# Shaping a nanobody against a bleomycin resistance family protein

The target is a bacterial bleomycin resistance family protein: MEENVSPILLVKDAARAVQWYERLGFIKEAEHRFEPGLPAFVTITRGPVRIFLSEHKGDARPDTLIYLSLRNLDEVAAEFAVPVEEAPWGREIELRDPDSNRIRIGSVGPKDRAASASPPS

The starting nanobody, numbered sequentially rather than by an antibody scheme: EVQLVESGGGLVQPGGSLTLSCAASGFPVSNALMAWYRQAPGKKRELVAGIFIGGSTRYMDSVKGRFTISRDNAKNSVYLQMNSLRAEDTAVYYCAAFDPFSSDKEYWGQGTLVTVSS

Co-folded model of the target and the binder:
């Protein structure tokens, strides 16, 4: 079994949050409620990346920041219509989910770190 | 192999206290949603208390203020402290674990009987 980390994010409405994270390429893998009508605990995944979305106050803190390293930064930036910030340490964007959790996204790997010089036309 | 083994049930007078224990094996209790359910004769099984992966807890209204669920990761165990017991609390109490990665995977202990004499 590989060691890993799976952040728990506080959300008010897990179904709404799942729809938002699907735009980042996540899928809902599981949902649990101890009884019908009680707050949900939802698991979403994108490949090996796992995030828990909890409607339970106290299960996570509001306004949590996570940093994701994704292979498709430019596609995500286009999906959310946000500019990519270019800095000496790499390219990144920051998104806020529907519950104001901060999702900072950078590229994976050294080959995705630097902007390629393209000849100007 | 997942196993949940409850203990601590027994006969107690109204107003008394009991502590139920659930020893888990085959997984860390911190990696699952853990709960206590109970089933009285002729009744449906009902949630008593739950504890989420992040540590938040949920209680049935009828037990709030009287029962406390807790988790000890070092002992890989979940507990239910039951205080101010009433005849209506008489039931078989079950420990349950729910896999956060599969909506269909759930595990149950054998149950432990709590009898509150009236």
């Amino acid at each position: 079994m590989e060691e890993n980390v799976s952040p728990i994010l506080l959300v008010k409405d897990a179904a709404r949050a799942v729809q938002w994270y699907e735009r980042l390429g996540f899928i809902k893998e599981a949902e649990h409620r101890f009884e019908p009508g009680l707050p949900a605990f939802v698991t979403i995944t994108r490949g090996p990346v796992r995030i828990f979305l909890s409607e339970h106050k106290g299960d996570a803190r509001p306004d949590t920041l996570i940093y994701l390293s994704l292979r498709n930064l430019d596609e995500v930036a286009a999906e959310f219509a946000v500019p990519v910030e270019e800095a000496p340490w790499g390219r990144e964007i920051e998104l806020r989910d529907p519950d104001s959790n901060r999702i900072r996204i950078g590229s994976v790997g050294p080959k995705d770190r630097a902007a390629s010089a393209s000849p100007p036309s | 192999e997942v196993q949940l083994v409850e203990s601590g049930g027994g006969l107690v007078q109204p107003g008394g206290s009991l502590t139920l224990s659930c020893a888990a094996s085959g997984f860390p209790v911190s990696n699952a949603l853990m709960a206590w359910y109970r089933q009285a004769p002729g009744k449906k099984r009902e949630l008593v208390a739950g504890i989420f992966i992040g540590g938040s807890t949920r209680y049935m209204d009828s037990v709030k203020g009287r029962f406390t669920i807790s988790r000890d990761n070092a002992k890989n165990s979940v507990y239910l402290q039951m205080n101010s017991l009433r005849a209506e609390d008489t039931a078989v109490y079950y420990c349950a674990a729910f896999d956060p990665f599969s909506s269909d995977k759930e595990y149950w202990g054998q149950g432990t009987l709590v009898t509150v004499s009236s």

Every structure and every effect on binding described here is a computed prediction, not a measurement.

## The CDR loops around target F34 and D59

The first variant is S56K+R58S+F98N. In the binder's CDR2, S56 rests against target G58 and D59, and R58 against target L38 and P39. In CDR3, F98 lies against target H32 and F34. The predicted effect is strongly negative, and the binder can no longer be placed reliably on the target. Losing the ring at position 98 is a plausible cause, but the substitutions cannot be judged separately.

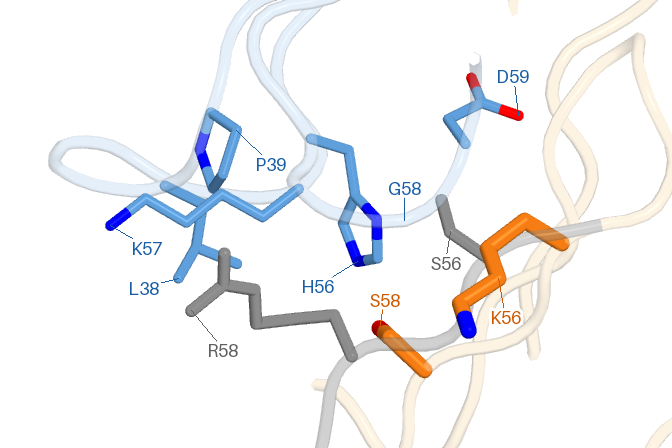
Binder S56K+R58S is shown near target L38, P39 and H56 to D59, with old side chains gray, new ones orange and target residues blue. Dashes in these pictures mark polar contacts in a single prediction; the discussion ignores those that don't recur across predictions.

Next comes L33F+R58T+P100H. Binder L33, in CDR1, touches target H32, F34 and F41, and R58 meets target L38 and P39. P100, in CDR3, touches target F52 and makes a backbone hydrogen bond to target T43. Here the predicted effect is negative. F33 and H100 keep the old partners, while T58 touches target F34 instead. Binder S56 gains a hydrogen bond to target D59, but G54 loses its own, and I53 leaves target I8 and F41. The larger rings may be displacing CDR2.

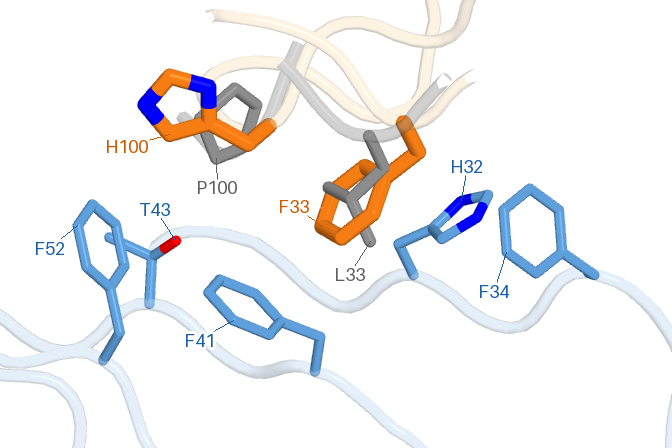
Binder L33F+P100H is shown with target H32, F34, F41, T43 and F52.

R58H+F98Y again replaces the arginine beside target L38 and P39 and the phenylalanine beside target H32 and F34. With a strongly positive predicted effect, it becomes the working design. H58 keeps only target L38, and Y98 only target H32. Binder P100 gains target F41, while some CDR2 contacts disappear. These contacts do not explain so large a gain, and neither substitution can take the credit alone.

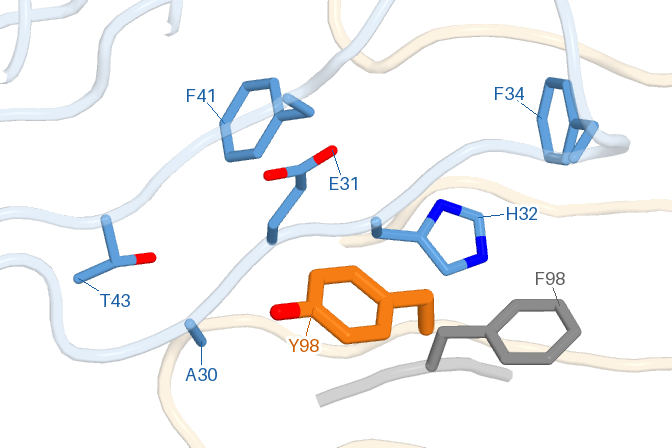
Binder F98Y is shown with target A30 to H32, F34, F41 and T43.

G54Y puts a large ring on a CDR2 glycine whose backbone hydrogen bonds to target D59. Its predicted effect is negative. The tyrosine leans on that aspartate, but the hydrogen bond is gone. A carboxylate is probably better served by a backbone NH than by a ring, and glycine may let the loop bend to offer one.

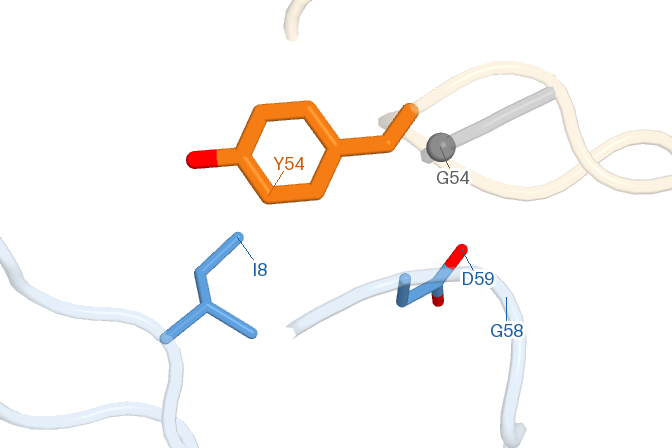
Binder G54Y is shown with target I8, G58 and D59.

In A35K+Y98S, the residues replaced are a CDR1 alanine against target F34 and the tyrosine against target H32. The predicted effect is large and negative, with no dependable model of the complex. Lysine may be too long and too charged for a spot beside a phenyl ring, and serine gives up the aromatic surface at 98. Either could be responsible.

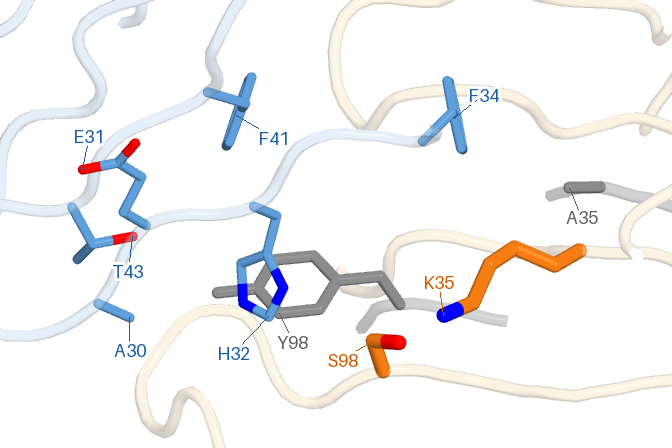
Binder A35K+Y98S is shown with target A30 to H32, F34, F41 and T43.

## CDR2 and the target surface from R50 to D59

F52Y adds a hydroxyl to the binder's CDR2 phenylalanine, which in the working design sits among target F34, P39 and H56. The predicted effect is positive, and Y52 is carried forward. Its partners are unchanged, so no new contact accounts for the gain. Tyrosine may suit a partly polar site by keeping the ring while offering a polar tip.

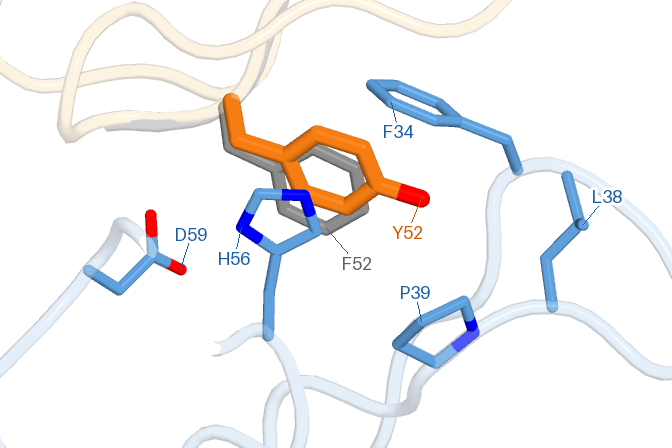
Binder F52Y is shown with target F34, L38, P39, H56 and D59.

S56G+P100V changes a serine that only grazes target H56 and G58, and a proline lying on target F41 and F52. The predicted effect is neutral, so the working design stays. V100 keeps the proline's partners. The G56 backbone hydrogen bonds to target G58 and D59, and binder Y52 reaches target D59 and the backbone of target P39, while binder K105 leaves target A30. The added hydrogen bonds may be worth little, or losing the rigid proline may offset them.

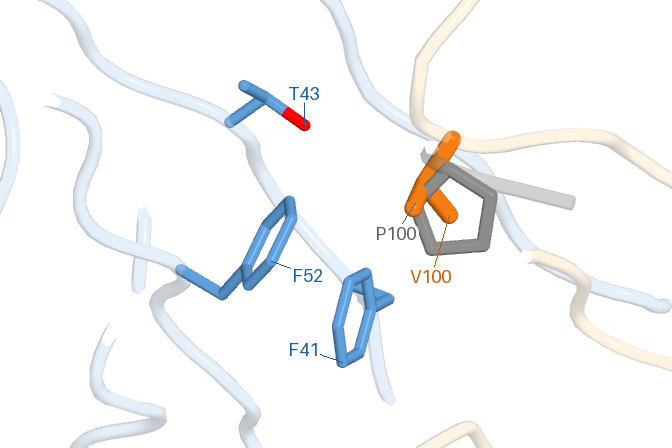
Binder P100V is shown with target F41, T43 and F52.

The next variant is M34N+G50E+F101E. Binder M34 and G50 make only glancing contact with target F34, and F101, in CDR3, rests on target F52. This combination has a strongly negative predicted effect. E101 forms a salt bridge with target R50, and N34 stays marginal. E50 presses on target F34, which binder Y52 no longer touches. A charge crowded against that ring may cost more than the salt bridge returns. M34N could also disturb the nanobody's core, where this methionine usually points.

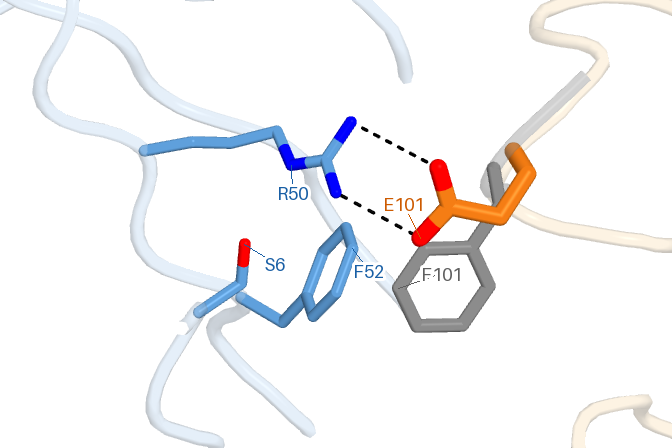
Binder F101E is shown with target S6, R50 and F52.

G50L+I51V+G54A stays within CDR2, where G50 and I51 skim target F34 and the G54 backbone bonds to target D59. The predicted effect comes out negative. A54 keeps that bond, and V51 has no lasting target contact. L50 now lies on target F34, as does binder Y37, while binder L47 and Y52 lose it. As with glutamate, a side chain at 50 seems to displace other partners of that ring, although neither variant isolates the position.

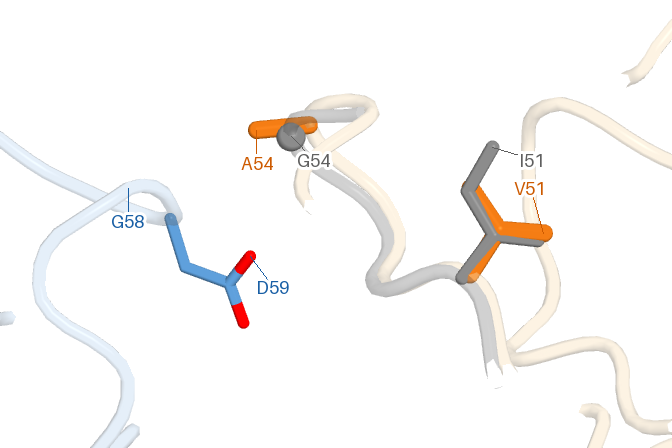
Binder I51V+G54A is shown with target G58 and D59.

I53L+S56G+F101D alters the isoleucine on target F41, the serine at the edge of target H56 and G58, and the phenylalanine on target F52. Together they have a positive predicted effect, and all three enter the working design. L53 spans target F41 and F52, the G56 backbone bonds to target D59, and D101 forms a salt bridge with target R50. Binder Y52 also gains target F41 and D59 and a hydrogen bond to the backbone of target P39. One reading is that leucine covers the hydrophobic surface vacated by F101, leaving position 101 free to pair with a charge. Each substitution's share is unknown.

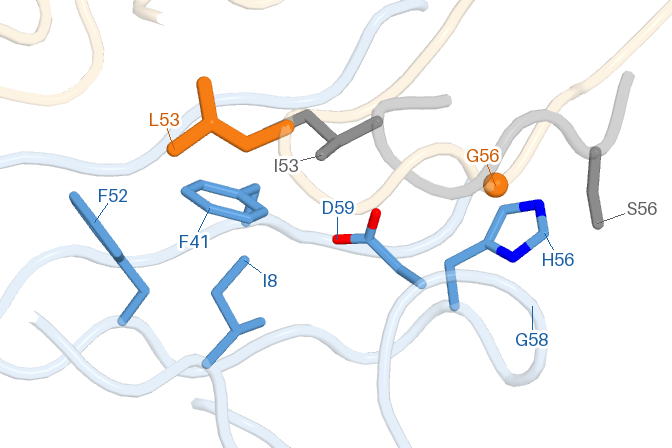
Binder I53L+S56G is shown with target I8, F41, F52, H56, G58 and D59.

G56M then replaces the new glycine, whose backbone bonds to target D59. On its own, it has a large negative predicted effect. Methionine touches target H56, G58 and D59, but the hydrogen bond disappears and binder Y52 loses target D59. This echoes G54Y: close approach of the backbone appears to matter more here than added side-chain surface.

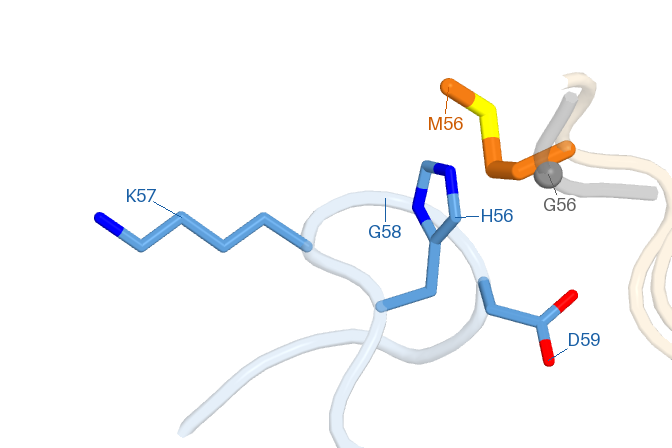
Binder G56M is shown with target H56, K57, G58 and D59.

## CDR3 along the target strand from A30 to H32

Y98W enlarges a ring that, in the current working design, touches both target H32 and F34. The predicted effect is neutral, and tyrosine stays. Tryptophan has the same partners, and binder L33 regains target H32. The site apparently accepts a larger aromatic and does not depend on the tyrosine hydroxyl.

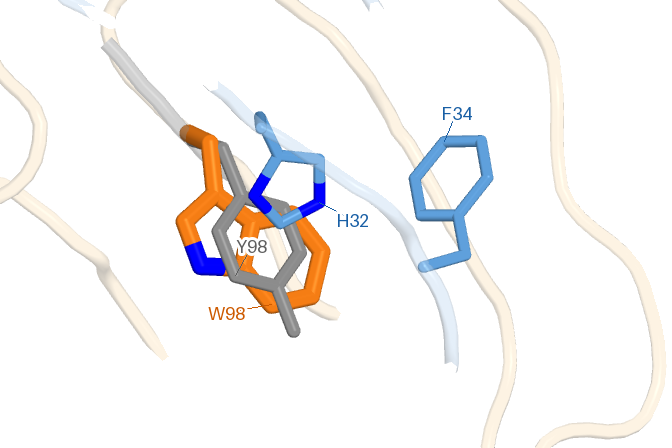
Binder Y98W is shown with target H32 and F34.

S102R replaces a serine whose backbone hydrogen bonds to target H32. Predicted binding is essentially unchanged, and the substitution is not kept. Arginine loses that bond and merely brushes target A30, which suggests that this position contributes little.

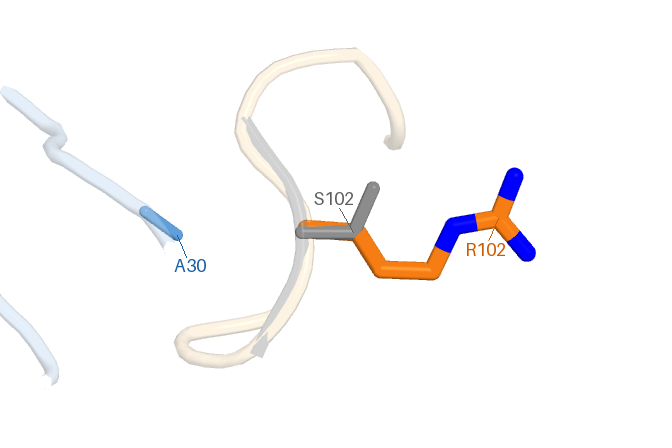
Binder S102R is shown with target A30.

Y98S+D101A+S103I changes the ring on target H32 and F34, the aspartate paired with target R50, and a serine bonded to the backbone of target E31. A negative effect is predicted. S98 touches and hydrogen bonds to target H32 but misses target F34. A101 cannot form the salt bridge, and I103 trades the serine's bond for contact with target A30. The lost ring and charge pair are likely costs, though they cannot be separated from the change at 103.

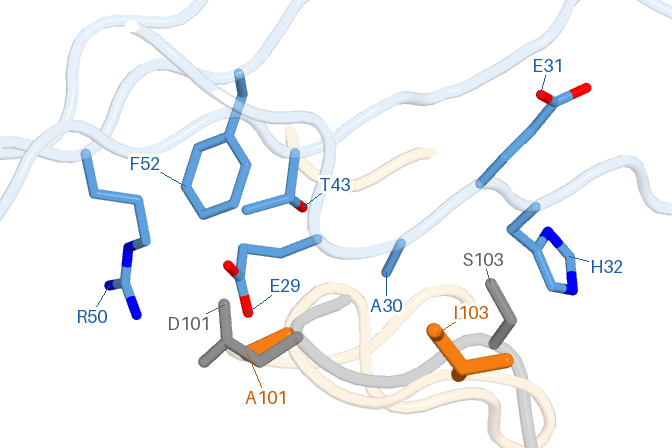
Binder D101A+S103I is shown with target E29 to H32, T43, R50 and F52.

S103D changes only the serine bonded to the backbone of target E31. This time the predicted effect is neutral, and serine remains. Aspartate preserves the bond and adds contact with target A30, so either small polar residue seems adequate, even beside an acidic stretch of the target.

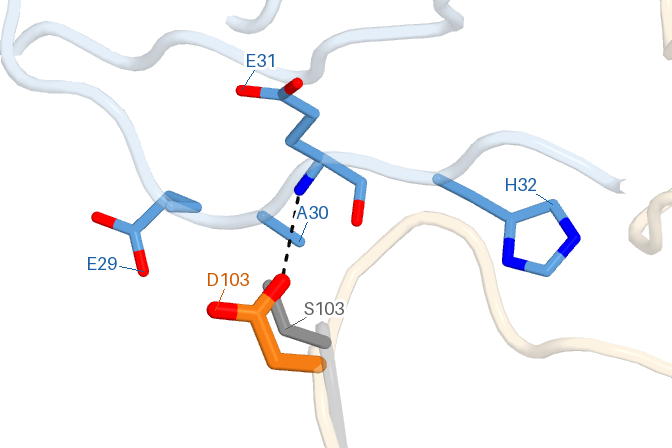
Binder S103D is shown with target E29, A30, E31 and H32.

## Around target F34 and the H56 to D59 loop

In G50E+G55V+Y98T, the old residues are a glycine just within reach of target F34, a glycine whose backbone bonds to target D59, and the tyrosine on target H32 and F34. The predicted effect is strongly negative, and the modelled complex is too uncertain for contacts to be read. Crowding at 50, strain in the glycine-rich turn and loss of the ring at 98 could each contribute.

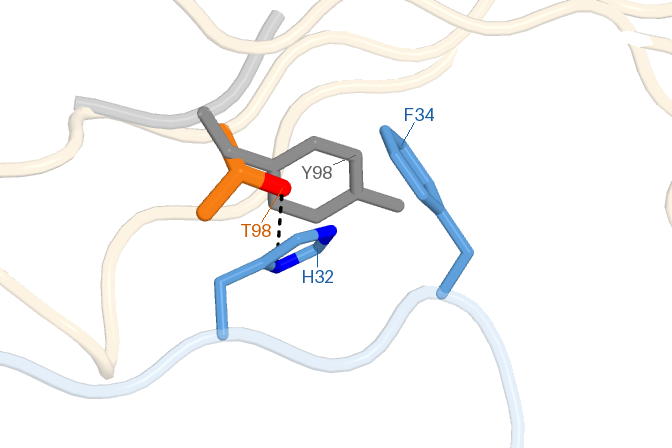
Binder Y98T is shown with target H32 and F34.

T57S removes a methyl group from a CDR2 threonine whose backbone bonds to target H56. The predicted effect is neutral, leaving the working design as it is. Serine makes the same bond, so the methyl group probably matters little.

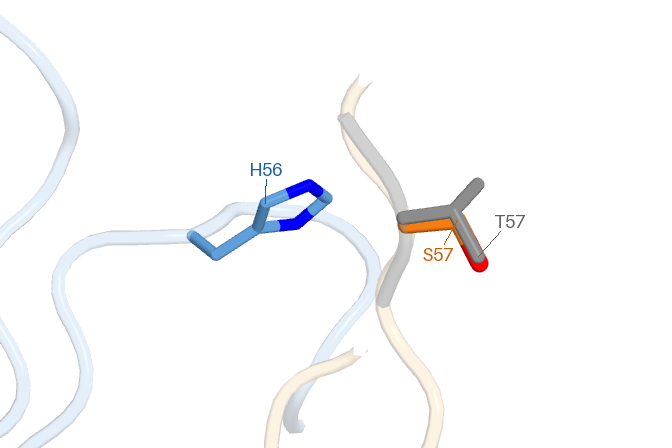
Binder T57S is shown with target H56.

## The interface as a whole

The best design carries F52Y+I53L+S56G+R58H+F98Y+F101D. Relative to the start, the predicted effect is strongly positive, and the interface is modelled with confidence.

Its sequence is: EVQLVESGGGLVQPGGSLTLSCAASGFPVSNALMAWYRQAPGKKRELVAGIYLGGGTHYMDSVKGRFTISRDNAKNSVYLQMNSLRAEDTAVYYCAAYDPDSSDKEYWGQGTLVTVSS

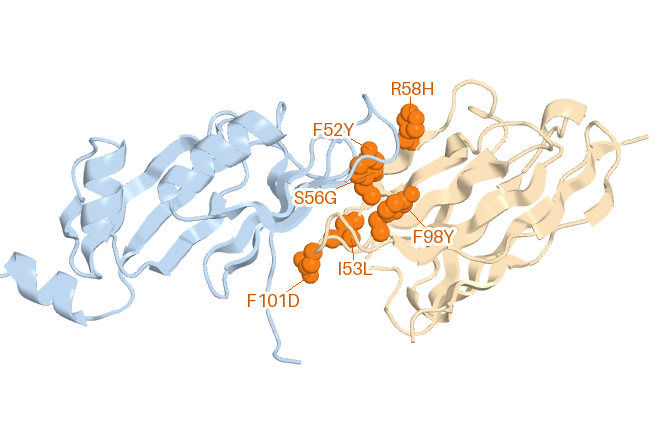
The whole final complex is shown with the target pale blue, the binder pale orange and side chains that differ from the start as orange spheres.

The predictions favor a binder that covers the target's aromatic residues with hydrophobic and aromatic side chains. Binder L33, A35, L47, Y52 and Y98 surround target F34, whose backbone bonds to framework Y37, while binder L53 and P100 cover target F41 and F52. Tyrosine at binder position 52 is the only gain traced to a single substitution. At 98, tyrosine and tryptophan serve about equally. Every variant without a ring there fares worse, though each carries other changes too.

At the polar edges, the predictions favor glycines at binder positions 54 to 56, which present their backbone to target D59. They also favor binder D101 opposite target R50 and binder H58 beside target L38, each supported only as part of a combination. Binder positions 57, 102 and 103 tolerate the single substitutions tried, without benefit.

The clearest thing to avoid is bulk at binder position 54 or 56. With less certainty, the predictions also disfavor a large side chain at 50, lysine at 35 and a small polar residue at 98. They favor keeping these CDR2 glycines and A35 small, so that the binder's backbone can reach target D59 and its rings can stay against target F34.